Student: The target is a DUF3293 domain-containing protein from Nitrosomonadales.

Target sequence: MITSPLLESYESADYHVDASPSFILKIGIHSPELESIYKTSHKHTAAFITAFNPCSQELSNQENKDRNHKLENLIESLHVDYIHGEGKCGHEDWDGEESFLIFGISEKKASEIGKEFKQNAIVWCDKDAIPQLLLLK

Starting nanobody, numbered sequentially along the chain: QVQLVESGGGLVQPGGSLRLSCAASGFTFSSYTMNWYRQVPGQGLEWVTSIYTDGSADYADSVKGRFTVSRDNPKSTVSLQMNSLKPEDTGVYYCMALKIKPTIIFHWGQGTQVTVSS

Predicted starting complex, target first:
Amino acid sequence: MITSPLLESYESADYHVDASPSFILKIGIHSPELESIYKTSHKHTAAFITAFNPCSQELSNQENKDRNHKLENLIESLHVDYIHGEGKCGHEDWDGEESFLIFGISEKKASEIGKEFKQNAIVWCDKDAIPQLLLLK
Amino acid sequence: QVQLVESGGGLVQPGGSLRLSCAASGFTFSSYTMNWYRQVPGQGLEWVTSIYTDGSADYADSVKGRFTVSRDNPKSTVSLQMNSLKPEDTGVYYCMALKIKPTIIFHWGQGTQVTVSS
Repeated sequence: MITSPLLESYESADYHVDASPSFILKIGIHSPELESIYKTSHKHTAAFITAFNPCSQELSNQENKDRNHKLENLIESLHVDYIHGEGKCGHEDWDGEESFLIFGISEKKASEIGKEFKQNAIVWCDKDAIPQLLLLK
Repeated sequence: QVQLVESGGGLVQPGGSLRLSCAASGFTFSSYTMNWYRQVPGQGLEWVTSIYTDGSADYADSVKGRFTVSRDNPKSTVSLQMNSLKPEDTGVYYCMALKIKPTIIFHWGQGTQVTVSS
């Protein structure tokens, strides 16, 4: 069950993408960086997904890293391009969640991956390059 | 060591023309998509045009038929010819280079001011 404060936290978070230099995806705000990636790569979708803290229940750092290793292996088996990232809440006491930005993935497949790793939500980016919160519960 | 330097901006009357240039150094220019963005007063960055490594180009609907982008790989420059300028073309124009493989790399210029006014 996603609470209103948790939803607000997701909507206000910074979704860092580890390009050079890094850039930030924000819910509802157009990303010129993502738009340019789409145009150059001839992709027009992306999903930002983590395996950290399933159901928003904090796990140990090692457990979270083990889960993300499994997520990364799954992504690699799909033979899609991806880049590392990190979701950070707007307040300083929330540790960031290591994440992946996955290009050229369908919304259905991205949702399936998020559900497999018990995430409450993922960030979905369609061809307009405006990130949206996609609720999975 | 990487630099993108835009030039050619200025004040021009409506209907006039300007040619912007972006000189690149410190990277392998021919491997990058080159982009023009503009910062319009009171708005975010607006995509204007891209020119890809194969020389093909795409344009925003608002500038099609008036703007032409070109690149000169031996000179490491990209140019934007702007004709039939309108007051709504006023803004700071930024050159941006993007390479996707093997890693995603962006380089942004510092911008050049274009003002279209009587």

Every structure and effect described here comes from computer prediction, with nothing measured.

Should Y52N be avoided?

Tutor: Yes, predicted binding drops. The binder's Tyr52, in CDR2, rests against target Lys39, while asparagine makes no lasting contact. A ring probably covers lysine's long carbon chain better than a short amide can.

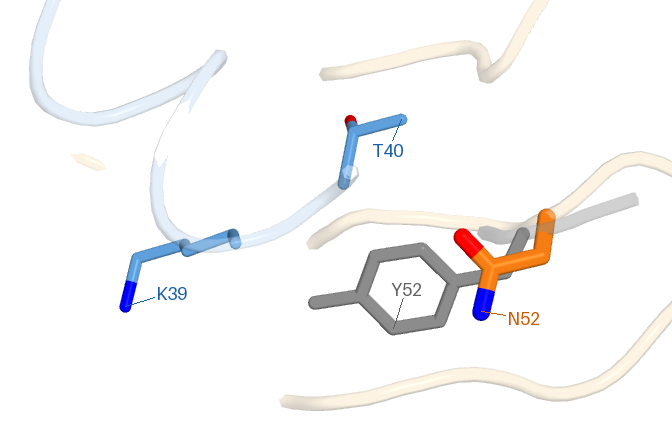
Y52N near target Lys39 and Thr40, with the old side chain gray, the new one orange and target residues blue. Here and below, any dashes link polar atoms that lie close in one sampled model; a bond that most other predictions lack is treated as absent in the text.

Student: Predict the consequence of I100Q for target engagement.

Tutor: Weaker engagement is expected. Ile100, in the binder's CDR3, packs against target Thr40 and Ser41. Glutamine keeps those contacts and adds hydrogen bonds to the backbone of target Ile37 and Ser41. Those bonds may not repay the cost of stripping water from the amide.

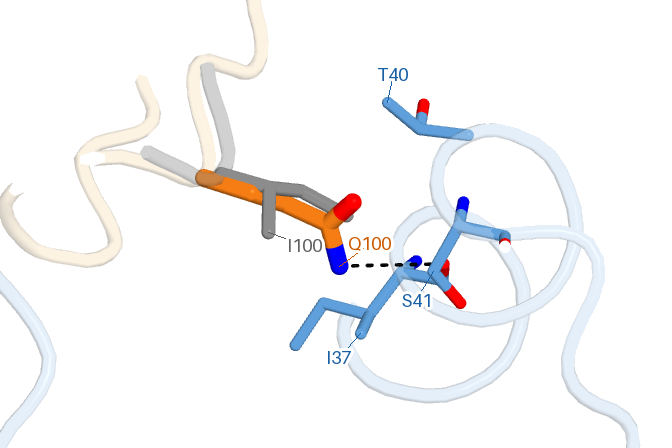
I100Q beside target Ile37, Thr40 and Ser41.

Student: Does S50M with I104F sacrifice binding strength?

Tutor: Yes, predicted strength falls. In CDR2, Met50 leans on target Lys39, which serine only grazed, and binder Tyr52 gains a hydrogen bond to that lysine's backbone. In CDR3, Phe104 meets the same hydrophobic target residues as isoleucine: Ala19, Ile37, Ile83 and Phe103. The contacts don't explain the loss, and neither edit can be singled out.

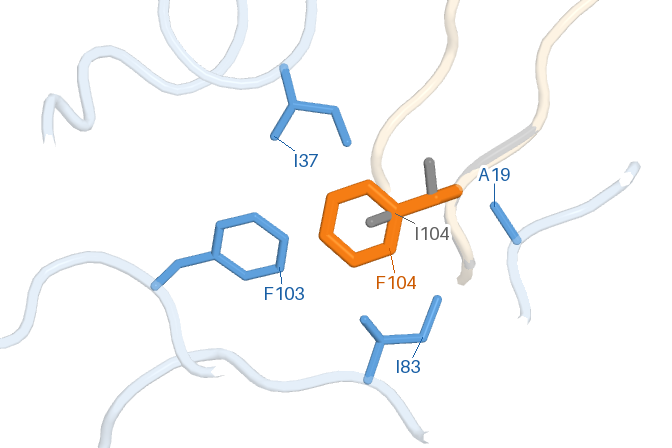
I104F among target Ala19, Ile37, Ile83 and Phe103.

Student: What's the binding outcome of K101L with F106K?

Tutor: A large predicted reduction, with no reliable placement of the binder. In the parent's CDR3, Lys101 forms a salt bridge with target Asp81, and Phe106 lies against target Ala19, Phe23, Glu33 and Ile37. Leucine cannot form that bridge, and lysine brings charge to a mostly hydrophobic patch. Either could hurt.

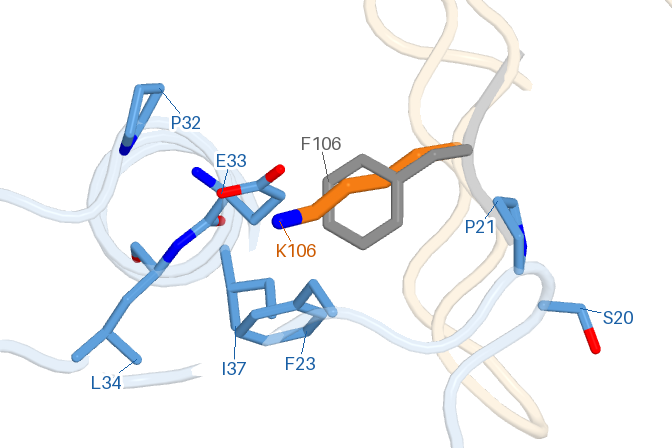
F106K overlaid on the parent's pose, near target Phe23, Glu33 and Ile37.

Student: Would F106N be considered an affinity-maturing change?

Tutor: No, it sharply erodes predicted affinity, and again no dependable complex emerges. This edit stands alone, so replacing the binder's ring is enough. A small amide probably cannot cover target Phe23 and Ile37 as phenylalanine does.

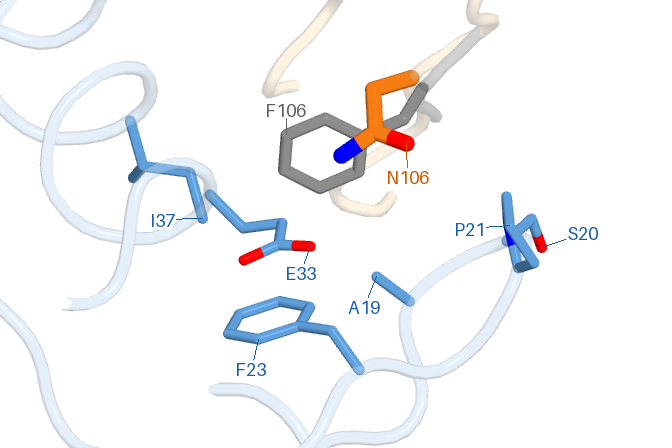
F106N overlaid on the parent's pose, near target Ala19, Phe23, Glu33 and Ile37.

Student: True or false: I105T strengthens binding to the target.

Tutor: True, modelled binding improves. In CDR3, Ile105 only brushes target Ser20, whereas threonine settles against it. Binder framework residue Trp108 also gains a hydrogen bond to target Glu33. A smaller, more polar branched side chain may suit a serine neighbor better. This variant becomes the parent.

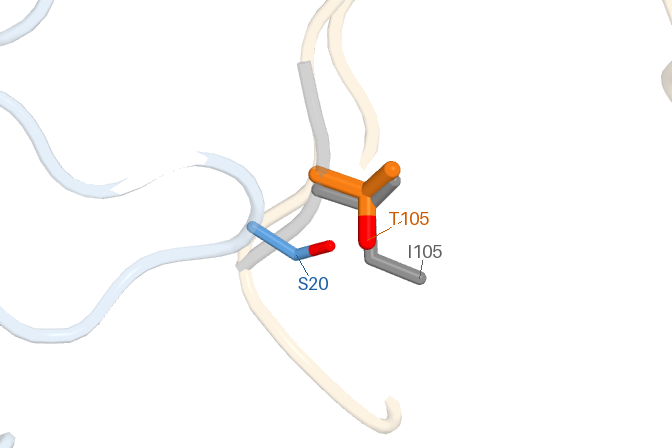
I105T beside target Ser20.

Student: Should I100L with T103R be avoided?

Tutor: No, the pair boosts predicted binding. Binder Thr103, in CDR3, hardly reaches target Ser20. Arginine packs against it, forms a salt bridge with target Asp18, and hydrogen-bonds to the backbone of Asp18 and Ala19. Leu100 keeps isoleucine's contacts in this parent, target Ile37 and Thr40, and adds Ser41, though the binder's Trp108 bond disappears. The charge pairing is a plausible contributor, but the edits share the credit. Both carry forward.

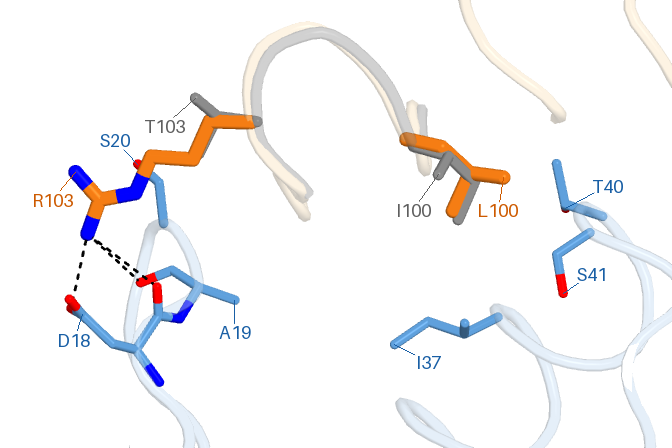
I100L and T103R with target Asp18, Ala19, Ser20, Ile37, Thr40 and Ser41.

Student: Predict the consequence of F106Y for target engagement.

Tutor: Stronger engagement is expected. Tyrosine keeps phenylalanine's packing on target Phe23 and Glu33 and its backbone pairing with Ser20. It trades target Ala19 and Ile37 for Ser20 and Pro21, and hydrogen-bonds to the backbone of Pro21 and Ser22. The likely advantage is an added hydroxyl with the ring preserved. Elsewhere in the binder, Met96 now touches target Ser36, Trp108 regains its bond, and Leu100 leaves target Ile37. This is the new parent.

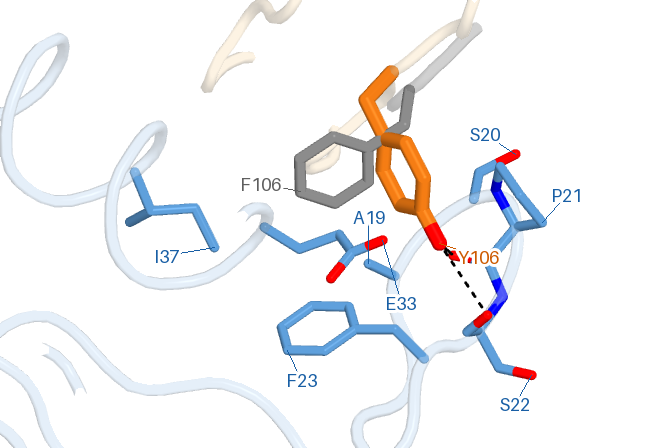
F106Y near target Ser20, Pro21, Ser22, Phe23 and Glu33.

Student: Does I104G sacrifice binding strength?

Tutor: Yes, the prediction is weaker. Glycine retains the backbone hydrogen bonding to target Ser20 but loses all of isoleucine's packing on target Ala19, Ile37, Ile83 and Phe103. Binder Leu100 and Arg103 also shed contacts, while Tyr52 picks up target His42. The isoleucine probably both fills the hydrophobic site and steadies the loop.

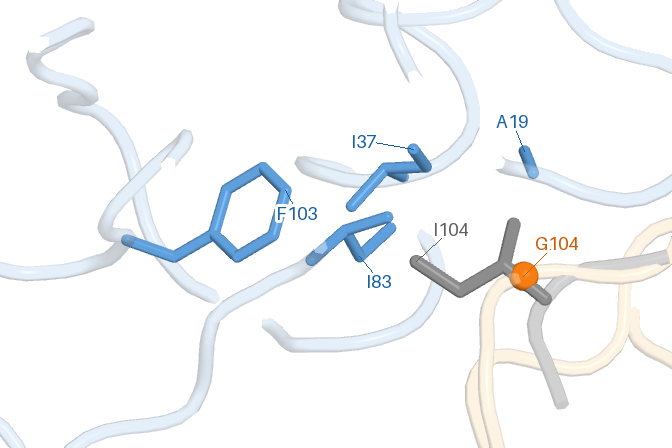
I104G facing target Ala19, Ile37, Ile83 and Phe103.

Student: What's the binding outcome of L98I with Y106R?

Tutor: A steep predicted reduction, leaving no trustworthy binding arrangement. The parent's Leu98, in CDR3, lies on target Ser36, Ile37 and Thr40. Isoleucine is a conservative replacement, whereas arginine removes the ring beside target Phe23. Earlier variants make position 106 the suspect, though this pair cannot settle it.

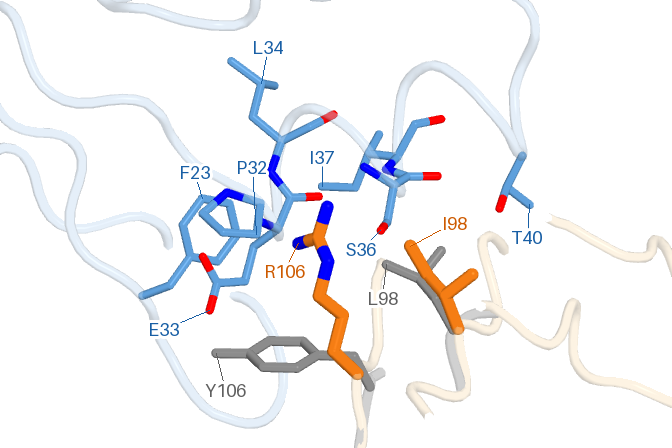
L98I and Y106R overlaid on the parent's pose, near target Phe23, Glu33, Ser36, Ile37 and Thr40.

Student: Would L100I with I104N be considered affinity-maturing?

Tutor: No, predicted affinity erodes badly. Binder Ile100 exchanges target Ser41 for Ile37. Asn104 keeps the backbone pairing and touches target Ala19 and Ile83, but loses Ile37 and Phe103. Binder Leu98 and Arg103 lose contacts too. An amide in a hydrophobic site is the likelier cause, although the reversion at 100 may contribute.

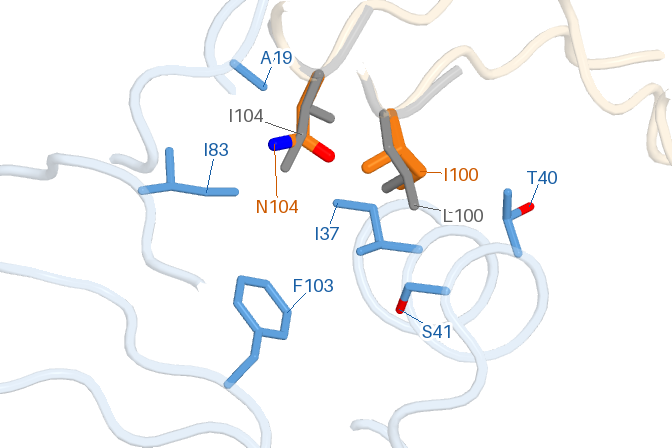
L100I and I104N with target Ala19, Ile37, Thr40, Ser41, Ile83 and Phe103.

Student: True or false: L98I alone strengthens binding to the target.

Tutor: False; modelled binding is essentially unchanged, and the parent stays. Isoleucine keeps leucine's contacts with target Ser36 and Ile37 but lets go of Thr40. Binder Leu100 regains target Ile37, while Arg103 loses its bond to target Ala19. Either branched shape seems acceptable, which points to Y106R as the main problem in the earlier pair.

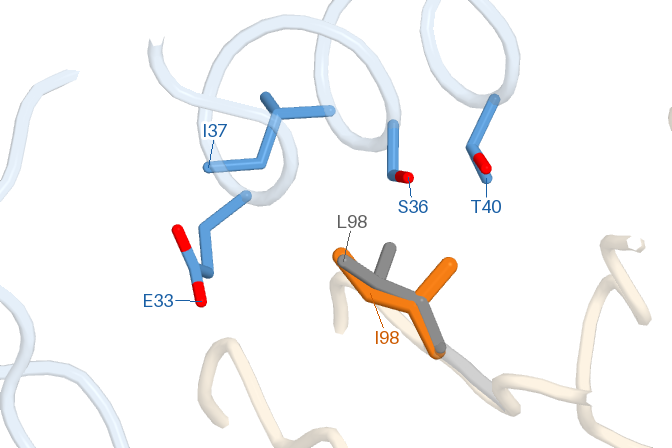
L98I beside target Ser36, Ile37 and Thr40.

Student: Should L100S with I104Q be avoided?

Tutor: Yes, predicted binding plummets, and the binder finds no convincing position. Its Leu100 covered target Thr40 and Ser41, and its Ile104 filled the site around target Ile83. Making both polar probably removes too much hydrophobic packing, though their shares can't be separated.

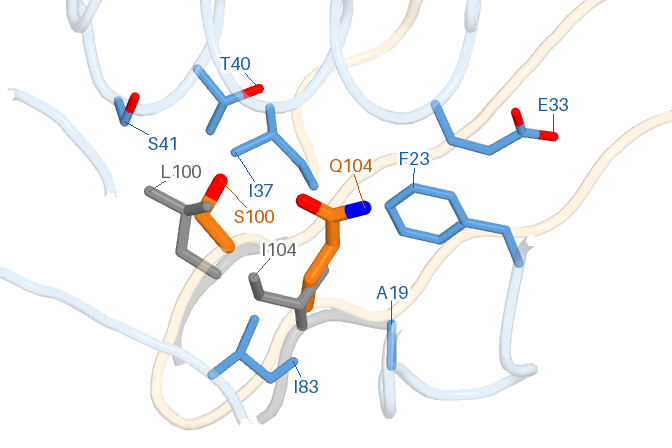
L100S and I104Q overlaid on the parent's pose, near target Ala19, Ile37, Thr40, Ser41 and Ile83.

Student: Predict the consequence of M96S for target engagement.

Tutor: Much weaker engagement is expected. Met96, at the base of CDR3, packs on target Ser36, while serine makes no stable contact. Two binder framework hydrogen bonds also vanish: Tyr37 to target Glu35, and Trp108 to target Glu33. Methionine's bulk may hold those neighbors in position, which would explain so large an effect from a modest contact.

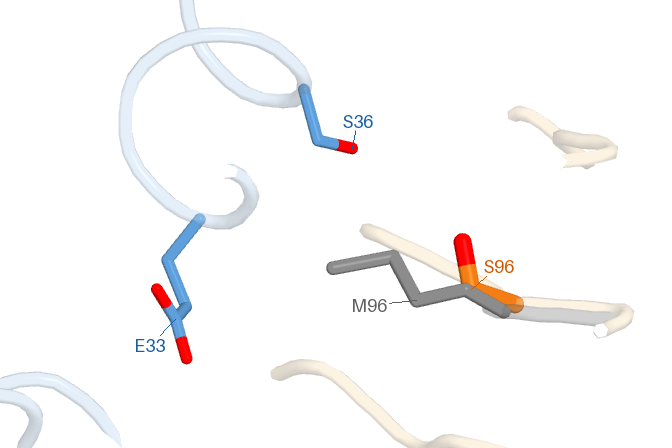
M96S near target Glu33 and Ser36.

Student: Does Y106E sacrifice binding strength?

Tutor: Yes, predicted strength collapses, with no credible docking. Glutamate gives up the ring that lay against target Pro21 and Phe23, and would put negative charge near target Glu33. Since neutral and positive replacements also accompanied large losses, the missing ring is probably the common cause.

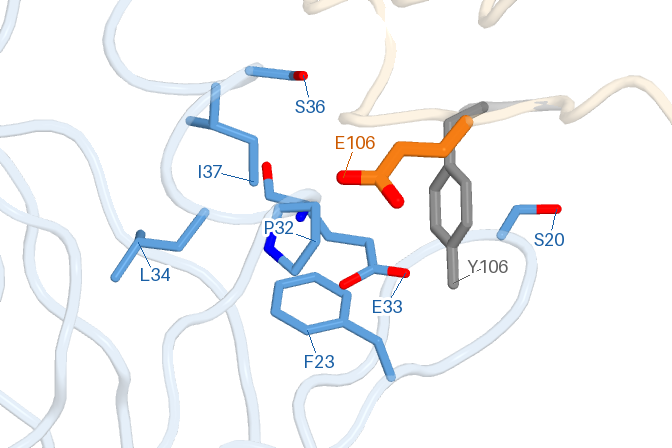
Y106E overlaid on the parent's pose, near target Ser20, Phe23, Glu33 and Ile37.

Student: Which design comes out best overall?

Tutor: The one carrying I100L, T103R, I105T and F106Y. It has a confidently modelled interface and far better predicted binding than the start.

Its sequence: QVQLVESGGGLVQPGGSLRLSCAASGFTFSSYTMNWYRQVPGQGLEWVTSIYTDGSADYADSVKGRFTVSRDNPKSTVSLQMNSLKPEDTGVYYCMALKLKPRITYHWGQGTQVTVSS

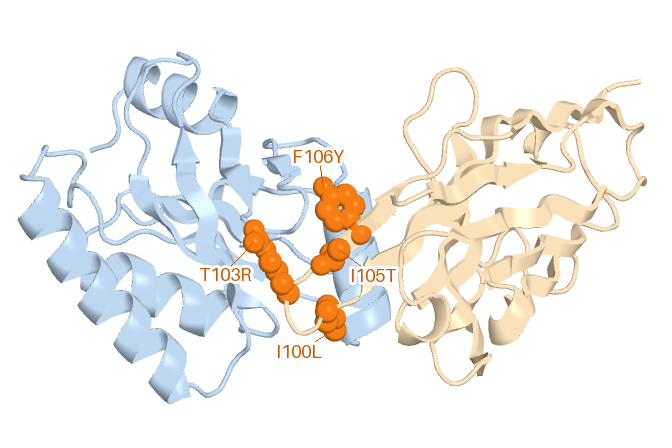
The final complex, with the target pale blue, the binder pale orange and side chains differing from the start as orange spheres.

Student: What does this target want from a binder?

Tutor: The predictions favor a CDR3 that pairs its backbone with target Ser20 and anchors two side chains: an aromatic at 106, preferably tyrosine, against target Phe23, and isoleucine at 104 among target Ala19, Ile37, Ile83 and Phe103. Along the target helix, they favor methionine at binder position 96, leucine or isoleucine at 98, and tyrosine at 52 against target Lys39. Threonine suits 105. Leucine at 100 and arginine at 103, facing target Asp18, are favored as a pair. Binder Thr33, Tyr37, Leu45, Trp47 and Trp108 also contact the helix, though none was varied.

The predictions argue against losing the ring at 106, shrinking 52, 96 or 104, and putting polar side chains at 100 or 104, even when they offer extra hydrogen bonds.